# A nanobody against an Enterobacterales gene expression modulator

Target, a gene expression modulator from Enterobacterales: MQYARTMTKKDWLYILRQLRHKESLEKIIDKKNYELSDAELAVFWGAADHRLAELITGTLYDHVPVEIWRHVR

Starting nanobody, numbered sequentially like the target: QVQLQESGGGLVQPGGSLRLSCAASGFTIEDYHMRWYRQAPGEEREFVAFILAITGRSNYADSVKGRFTISRDNGKNTLYLQMNSLKPEDTAVYFCVAYSDSGNLSWGQGTQVTVSS

Predicted complex (target, then binder):
């Protein structure tokens, strides 16, 4: 299904949560860097960064706690 | 309120090195996704490197991969671009950009890098 509307952070996170491996997500991050406009990238990166942190820690978050950041950097 | 100030540009011979700095004020640099862009006269802006806020995941344009390194010094609230093995085609104005999750962008003023024999 294709929409002509702007993707939200929630939309991206829902899609990215289908990925189970950090490497797969990293490849998508690298590809989207060339495909998305600056405004779209800001939204996508928010979701991608969040999902990457989840894959690293093995934990799902509604919001990635600040104390987790040192464990995923 | 968010401000970015680039520095470190200059004239350098092919094969030389420069380190660009992007000092942030009004925000904590590690809270933002960051990007380096460059623009040569008469050309569109070109992506150079990015770094993600939470994870620090970074990557580079193919044209600079292996020669340039993006990094942060959170104690100095500064983003860096280490540029090694510089080539004439690297000549451009370089600027840093901060991205928030809400889609807001902040731009630096740019610093000129000139690679000339």
């Amino acid at each position: 299904m294709q929409y002509a509307r702007t993707m939200t952070k929630k939309d991206w996170l829902y899609i990215l949560r289908q990925l189970r491996h950090k490497e797969s997500l990293e490849k998508i991050i690298d590809k989207k860097n060339y495909e998305l406009s600056d405004a779209e990238l800001a939204v996508f990166w928010g979701a991608a960064d969040h999902r990457l942190a989840e894959l690293i820690t093995g934990t799902l978050y509604d919001h990635v706690p600040v104390e987790i950041w040192r464990h995923v950097r | 309120q968010v401000q970015l100030q680039e520095s470190g540009g200059g004239l350098v011979q092919p094969g030389g090195s420069l380190r660009l700095s992007c000092a942030a004020s009004g925000f904590t640099i590690e809270d933002y996704h960051m990007r380096w862009y460059r623009q040569a006269p008469g050309e569109e802006r070109e992506f150079v490197a990015f770094i993600l806020a939470i994870t620090g995941r970074s990557n580079y344009a193919d044209s600079v991969k292996g020669r340039f390194t993006i990094s942060r010094d959170n104690g100095k609230n500064t983003l860096y671009l280490q540029m090694n093995s510089l080539k004439p085609e690297d000549t451009a104005v370089y600027f840093c950009v901060a991205y928030s999750d809400s889609g807001n962008l902040s731009w630096g003023q740019g610093t000129q890098v000139t690679v000339s024999s």

All structures and effects described here come from computational prediction, not measurement.

## CDR2 and CDR3 around target D49 and A42

On this prediction, S58T would make binding much weaker. S58, in the nanobody's CDR2, has no steady target contact, yet with threonine there the complex has no reliable pose. The contacts don't explain this, and the starting design remains the template.

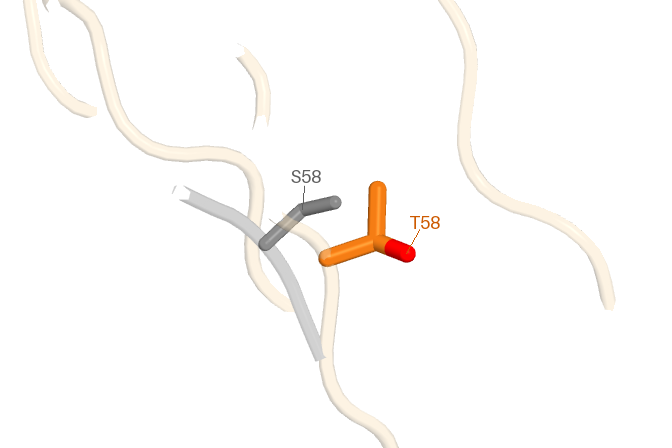
S58T, with the old side chain gray and the new one orange; target residues are blue in close-ups, but none is near enough here. Throughout, dashed lines are the polar contacts of just the one model drawn; the text counts only contacts that most of the models share.

With T55L, predicted binding worsens sharply. CDR2's T55 hydrogen-bonds to target D49 through both backbone and side chain, and rests against target L52, A53 and V72. The mutant yields no convincing complex, possibly because leucine has no hydroxyl to offer the carboxylate.

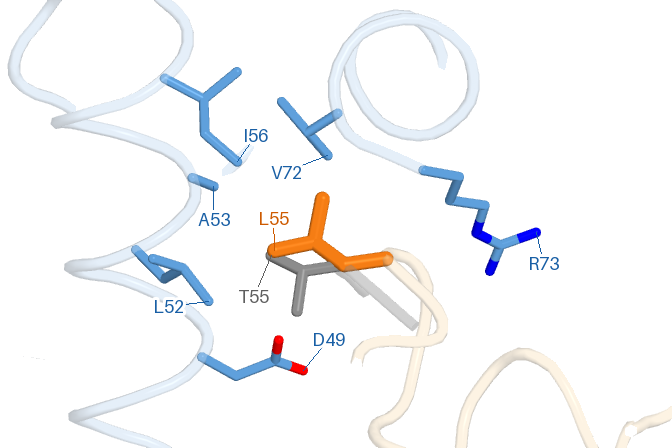
T55L laid onto the template's pose, with target D49, L52, A53 and V72.

Under G103L, modelled binding is far worse. G103 in CDR3 only grazes target A42, and the leucine mutant cannot be placed with confidence. So slight a contact says little about why.

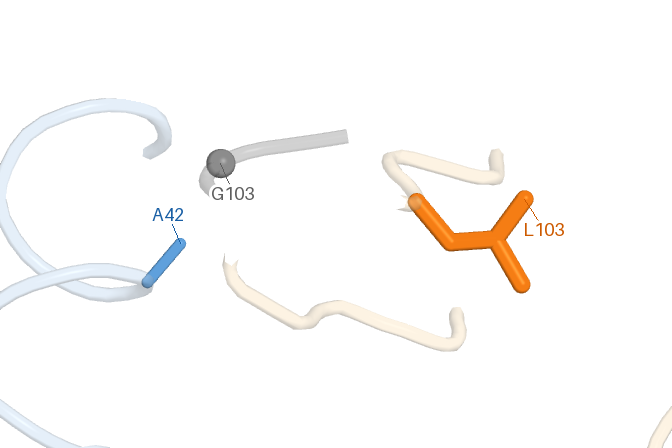
G103L laid onto the template's pose, beside target A42.

For this binder, R57Y is predicted to help binding. CDR2's R57 lies against target E26 and L52 and forms a salt bridge with target D30. Tyrosine keeps both packing partners, adds target I29 and hydrogen-bonds to D30, although the backbone of binder A53 loses its bond to target R73. A ring that covers nonpolar helix surface while still engaging D30 seems worth more than the charge. This mutant becomes the template.

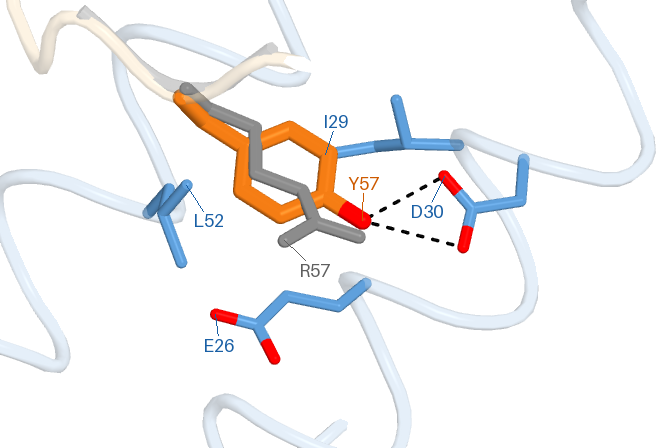
R57Y with target E26, I29, D30 and L52.

## CDR3 at target D38, and the CDR1 flank

Y99V would make binding weaker, on this prediction. Y99 in CDR3 hydrogen-bonds to target D38 and packs against it, A42 and W45. Valine keeps A42 and W45 but loses D38. Binder R35 also gives up its salt bridge to D38 and a hydrogen bond to target N33, and new links to target R73 and Y34 don't compensate. Tyrosine's reach and hydroxyl probably hold this polar cluster together.

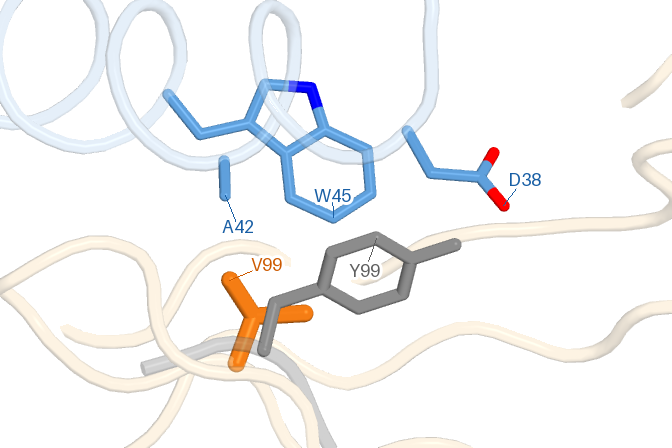
Y99V with target D38, A42 and W45.

Computed binding holds with L105T. Leucine and threonine both lean on target D38 from CDR3, so this contact apparently doesn't need a large hydrophobic residue. The template keeps leucine.

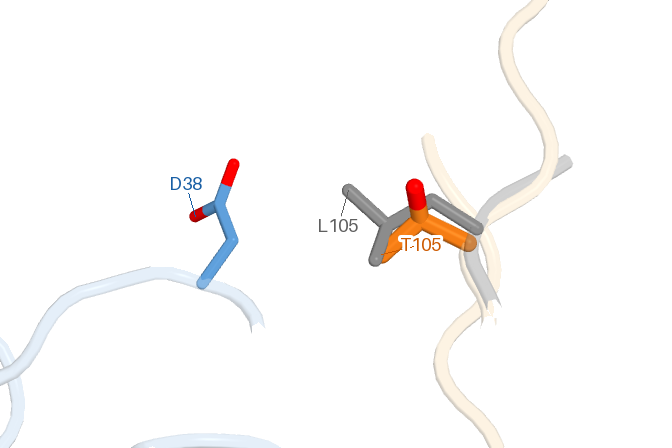
L105T beside target D38.

Under I29L, predicted binding is essentially unaffected. Neither isomer makes a steady target contact from this CDR1 position, and the mutation is not kept.

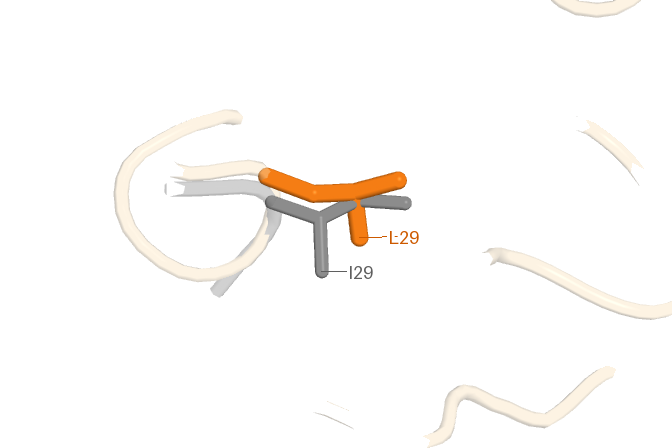
I29L, with no target residue close enough to draw.

## The surface around target D49 and W45

For this binder, T55D is expected to hinder binding severely. In the current template, T55 makes backbone hydrogen bonds to target D49 and R73 and a side-chain bond to D49, and it packs against target D49, L52, A53 and W69. With aspartate, no dependable pose emerges. Replacing a hydrogen-bond donor with a negative charge beside D49 is the likely problem.

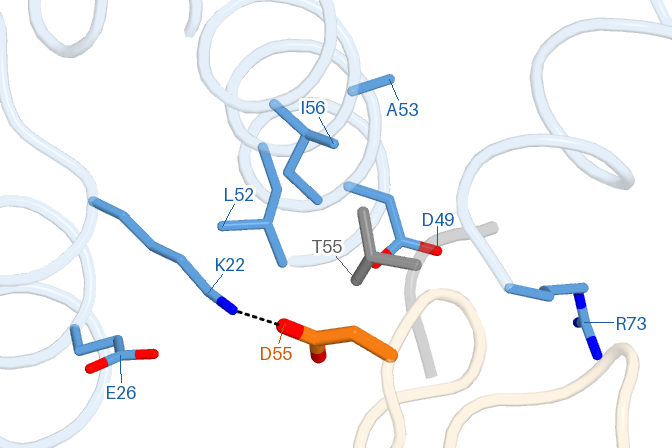
T55D with nearby target residues, including E26, D49, L52 and R73.

On this prediction, D101E would leave binding about the same. CDR3's D101 has no steady contact in the template, while the longer glutamate forms a salt bridge to target K9 and touches target G46. Exposed ion pairs often contribute little because water competes for both partners, which may apply here. Aspartate stays.

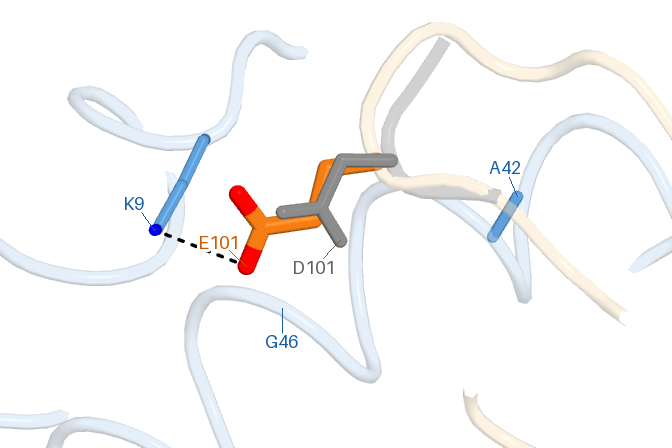
D101E with target K9, A42 and G46.

Modelled binding worsens with T55W. Tryptophan keeps the backbone bond to target D49 but loses the side-chain bond, and now spreads over target K22, L25, E26, I29 and L52. Binder Y57 loses target L52, and binder H33 and A53 lose contacts with D49. New salt bridges from CDR1 to target R73 don't make up for this. All three replacements lack threonine's hydroxyl, suggesting that a small donor suits this spot better than added surface.

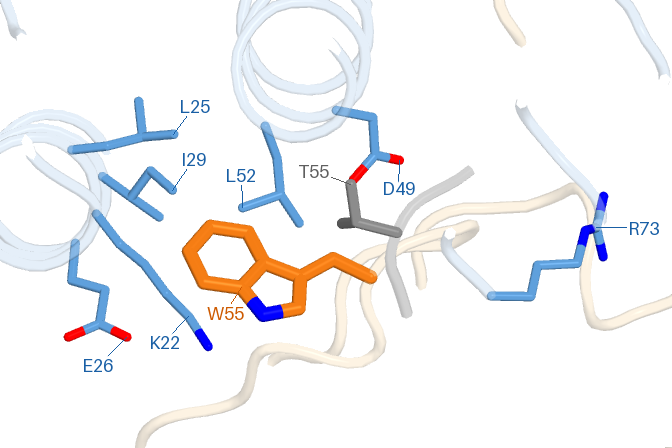
T55W with target K22, L25, E26, I29, D49 and L52.

Under Y99D, predicted binding is much worse. Tyrosine's hydrogen bond to target D38 and its packing on target A42 and W45 give way to a complex with no trustworthy pose. Like valine, aspartate is short and lacks the ring and hydroxyl, and its charge probably repels D38 as well.

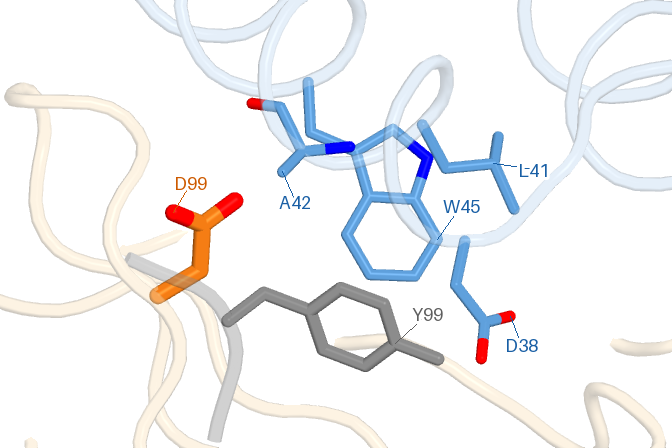
Y99D with target D38, L41, A42 and W45.

For this binder, G103N is computed to be roughly binding-neutral. Where glycine grazes target A42, asparagine brushes target A39, A42 and V43. Glycine is therefore not essential, and the trouble with leucine may lie in its shape or hydrophobicity. The template is unchanged.

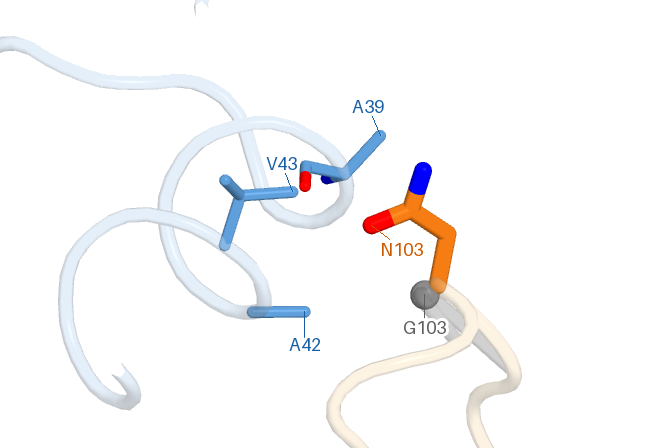
G103N near target A39, A42 and V43.

I54F would make little difference to predicted binding. CDR2's I54 has a backbone hydrogen bond to target D49 and packs against target D49, V64 and W69. Phenylalanine drops V64 and adds a backbone bond to target R73. Binder E30 gains a salt bridge to R73, while binder H33 loses target D49 and binder T55 loses target A53. These changes seem to balance, and the mutation is not kept.

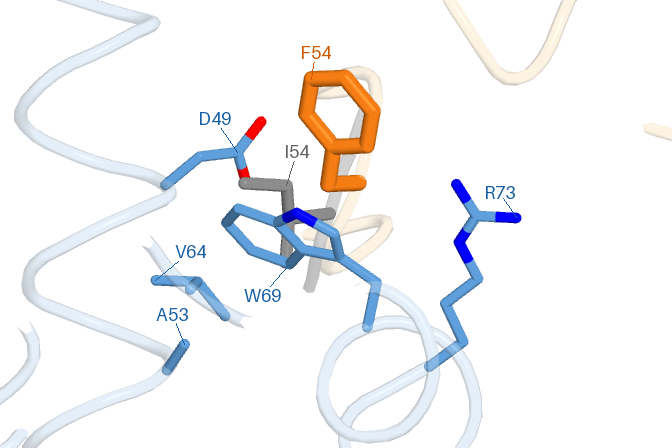
I54F with target D49, V64, W69 and R73.

With F50V, computed binding falls steeply. CDR2's F50 spans target I29, N33 and W45, whereas valine reaches only W45. Binder R35, F47 and Y57 also lose contacts with target N33, Y34 and D30 respectively, and extra bonds to target R73 don't rescue the mutant. The ring probably fills a central space and steadies the contacts around it.

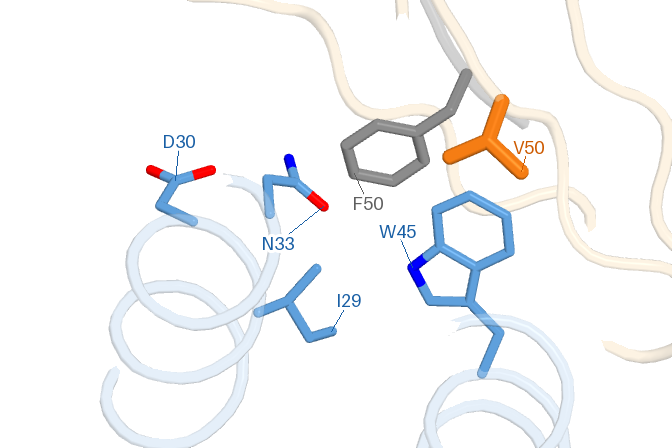
F50V with target I29, D30, N33 and W45.

## Contacts from CDR3, CDR1 and CDR2

Under L105Y, modelled binding is about the same. Tyrosine keeps leucine's contact with target D38 and adds target A39, while binder D101 picks up a salt bridge to target K9. With threonine also tolerated, position 105 looks permissive. Leucine stays.

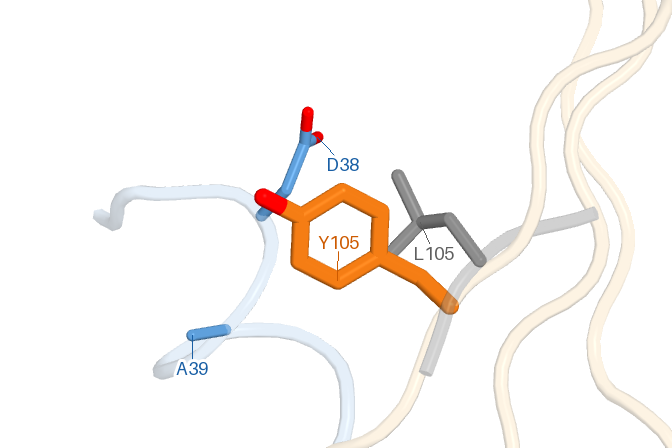
L105Y with target D38 and A39.

For this binder, H33Y is predicted to hinder binding. CDR1's H33 packs against target W45 and D49. Tyrosine keeps both, touches target G46 and adds a hydrogen bond to D49, so the contacts don't account for the drop. The larger ring may simply fit less comfortably.

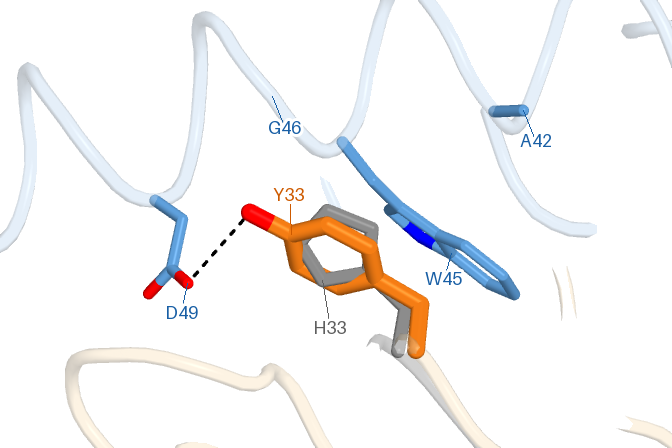
H33Y with target W45, G46 and D49.

On this prediction, D31E would leave binding much as it is. CDR1's D31 forms a salt bridge with target R70, while glutamate has no steady contact. That ion pair appears dispensable, and the template keeps aspartate.

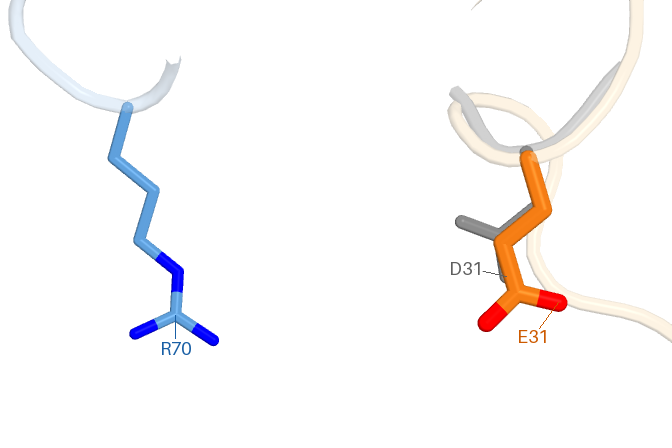
D31E near target R70.

With I54K, predicted binding improves. Lysine keeps isoleucine's backbone bond to target D49 and its packing against target D49 and W69, but loses target V64. The shifts at binder E30, H33 and T55 match those in the neutral I54F mutant, so they are unlikely to explain the gain. A positive charge may suit the surroundings of D49, although lysine forms no salt bridge in the model. This mutation is carried forward.

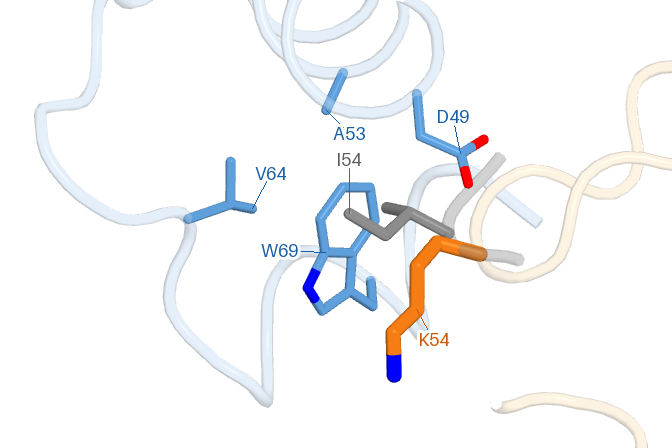
I54K with target D49, A53, V64 and W69.

## The whole interface

The best design overall is R57Y/I54K. It has a confidently modelled interface and is predicted to bind far better than the starting nanobody.

Final sequence: QVQLQESGGGLVQPGGSLRLSCAASGFTIEDYHMRWYRQAPGEEREFVAFILAKTGYSNYADSVKGRFTISRDNGKNTLYLQMNSLKPEDTAVYFCVAYSDSGNLSWGQGTQVTVSS

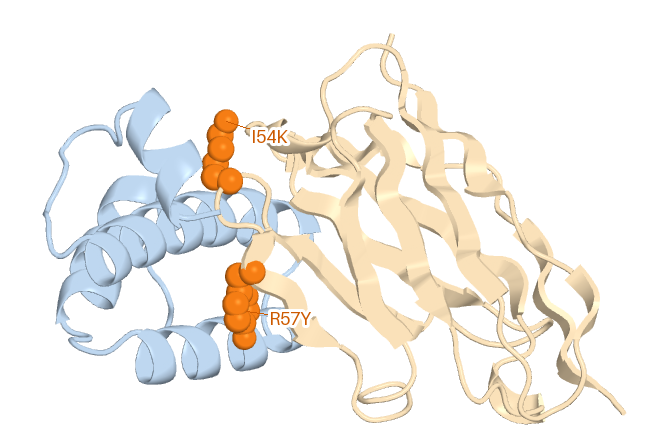
The final complex, with the target pale blue, the binder pale orange and the side chains that differ from the start as orange spheres.

The predictions favor an interface led by CDR2, with aromatic rings covering the target's helices and hydrogen-bond donors meeting its aspartates. They favor phenylalanine at binder position 50 over target I29, N33 and W45, tyrosine at 57 reaching target I29 and D30, and tyrosine at 99 linking target D38 and W45. Around target D49 and W45, they prefer threonine at 55, lysine at 54 and histidine over tyrosine at 33. Binder R35, F47, L52 and N59 also make contacts, but their importance is untested.

The changes to avoid, on these predictions, are shrinking the rings at 50 or 99, placing aspartate at 55 or 99 beside the target's own acids, and putting bulky residues at 55. S58T and G103L also fare badly, for unclear reasons. Binder positions 29, 31, 101 and 105 tolerate the substitutions tried, and extra salt bridges to target K9 or R73 do not reliably improve predicted binding.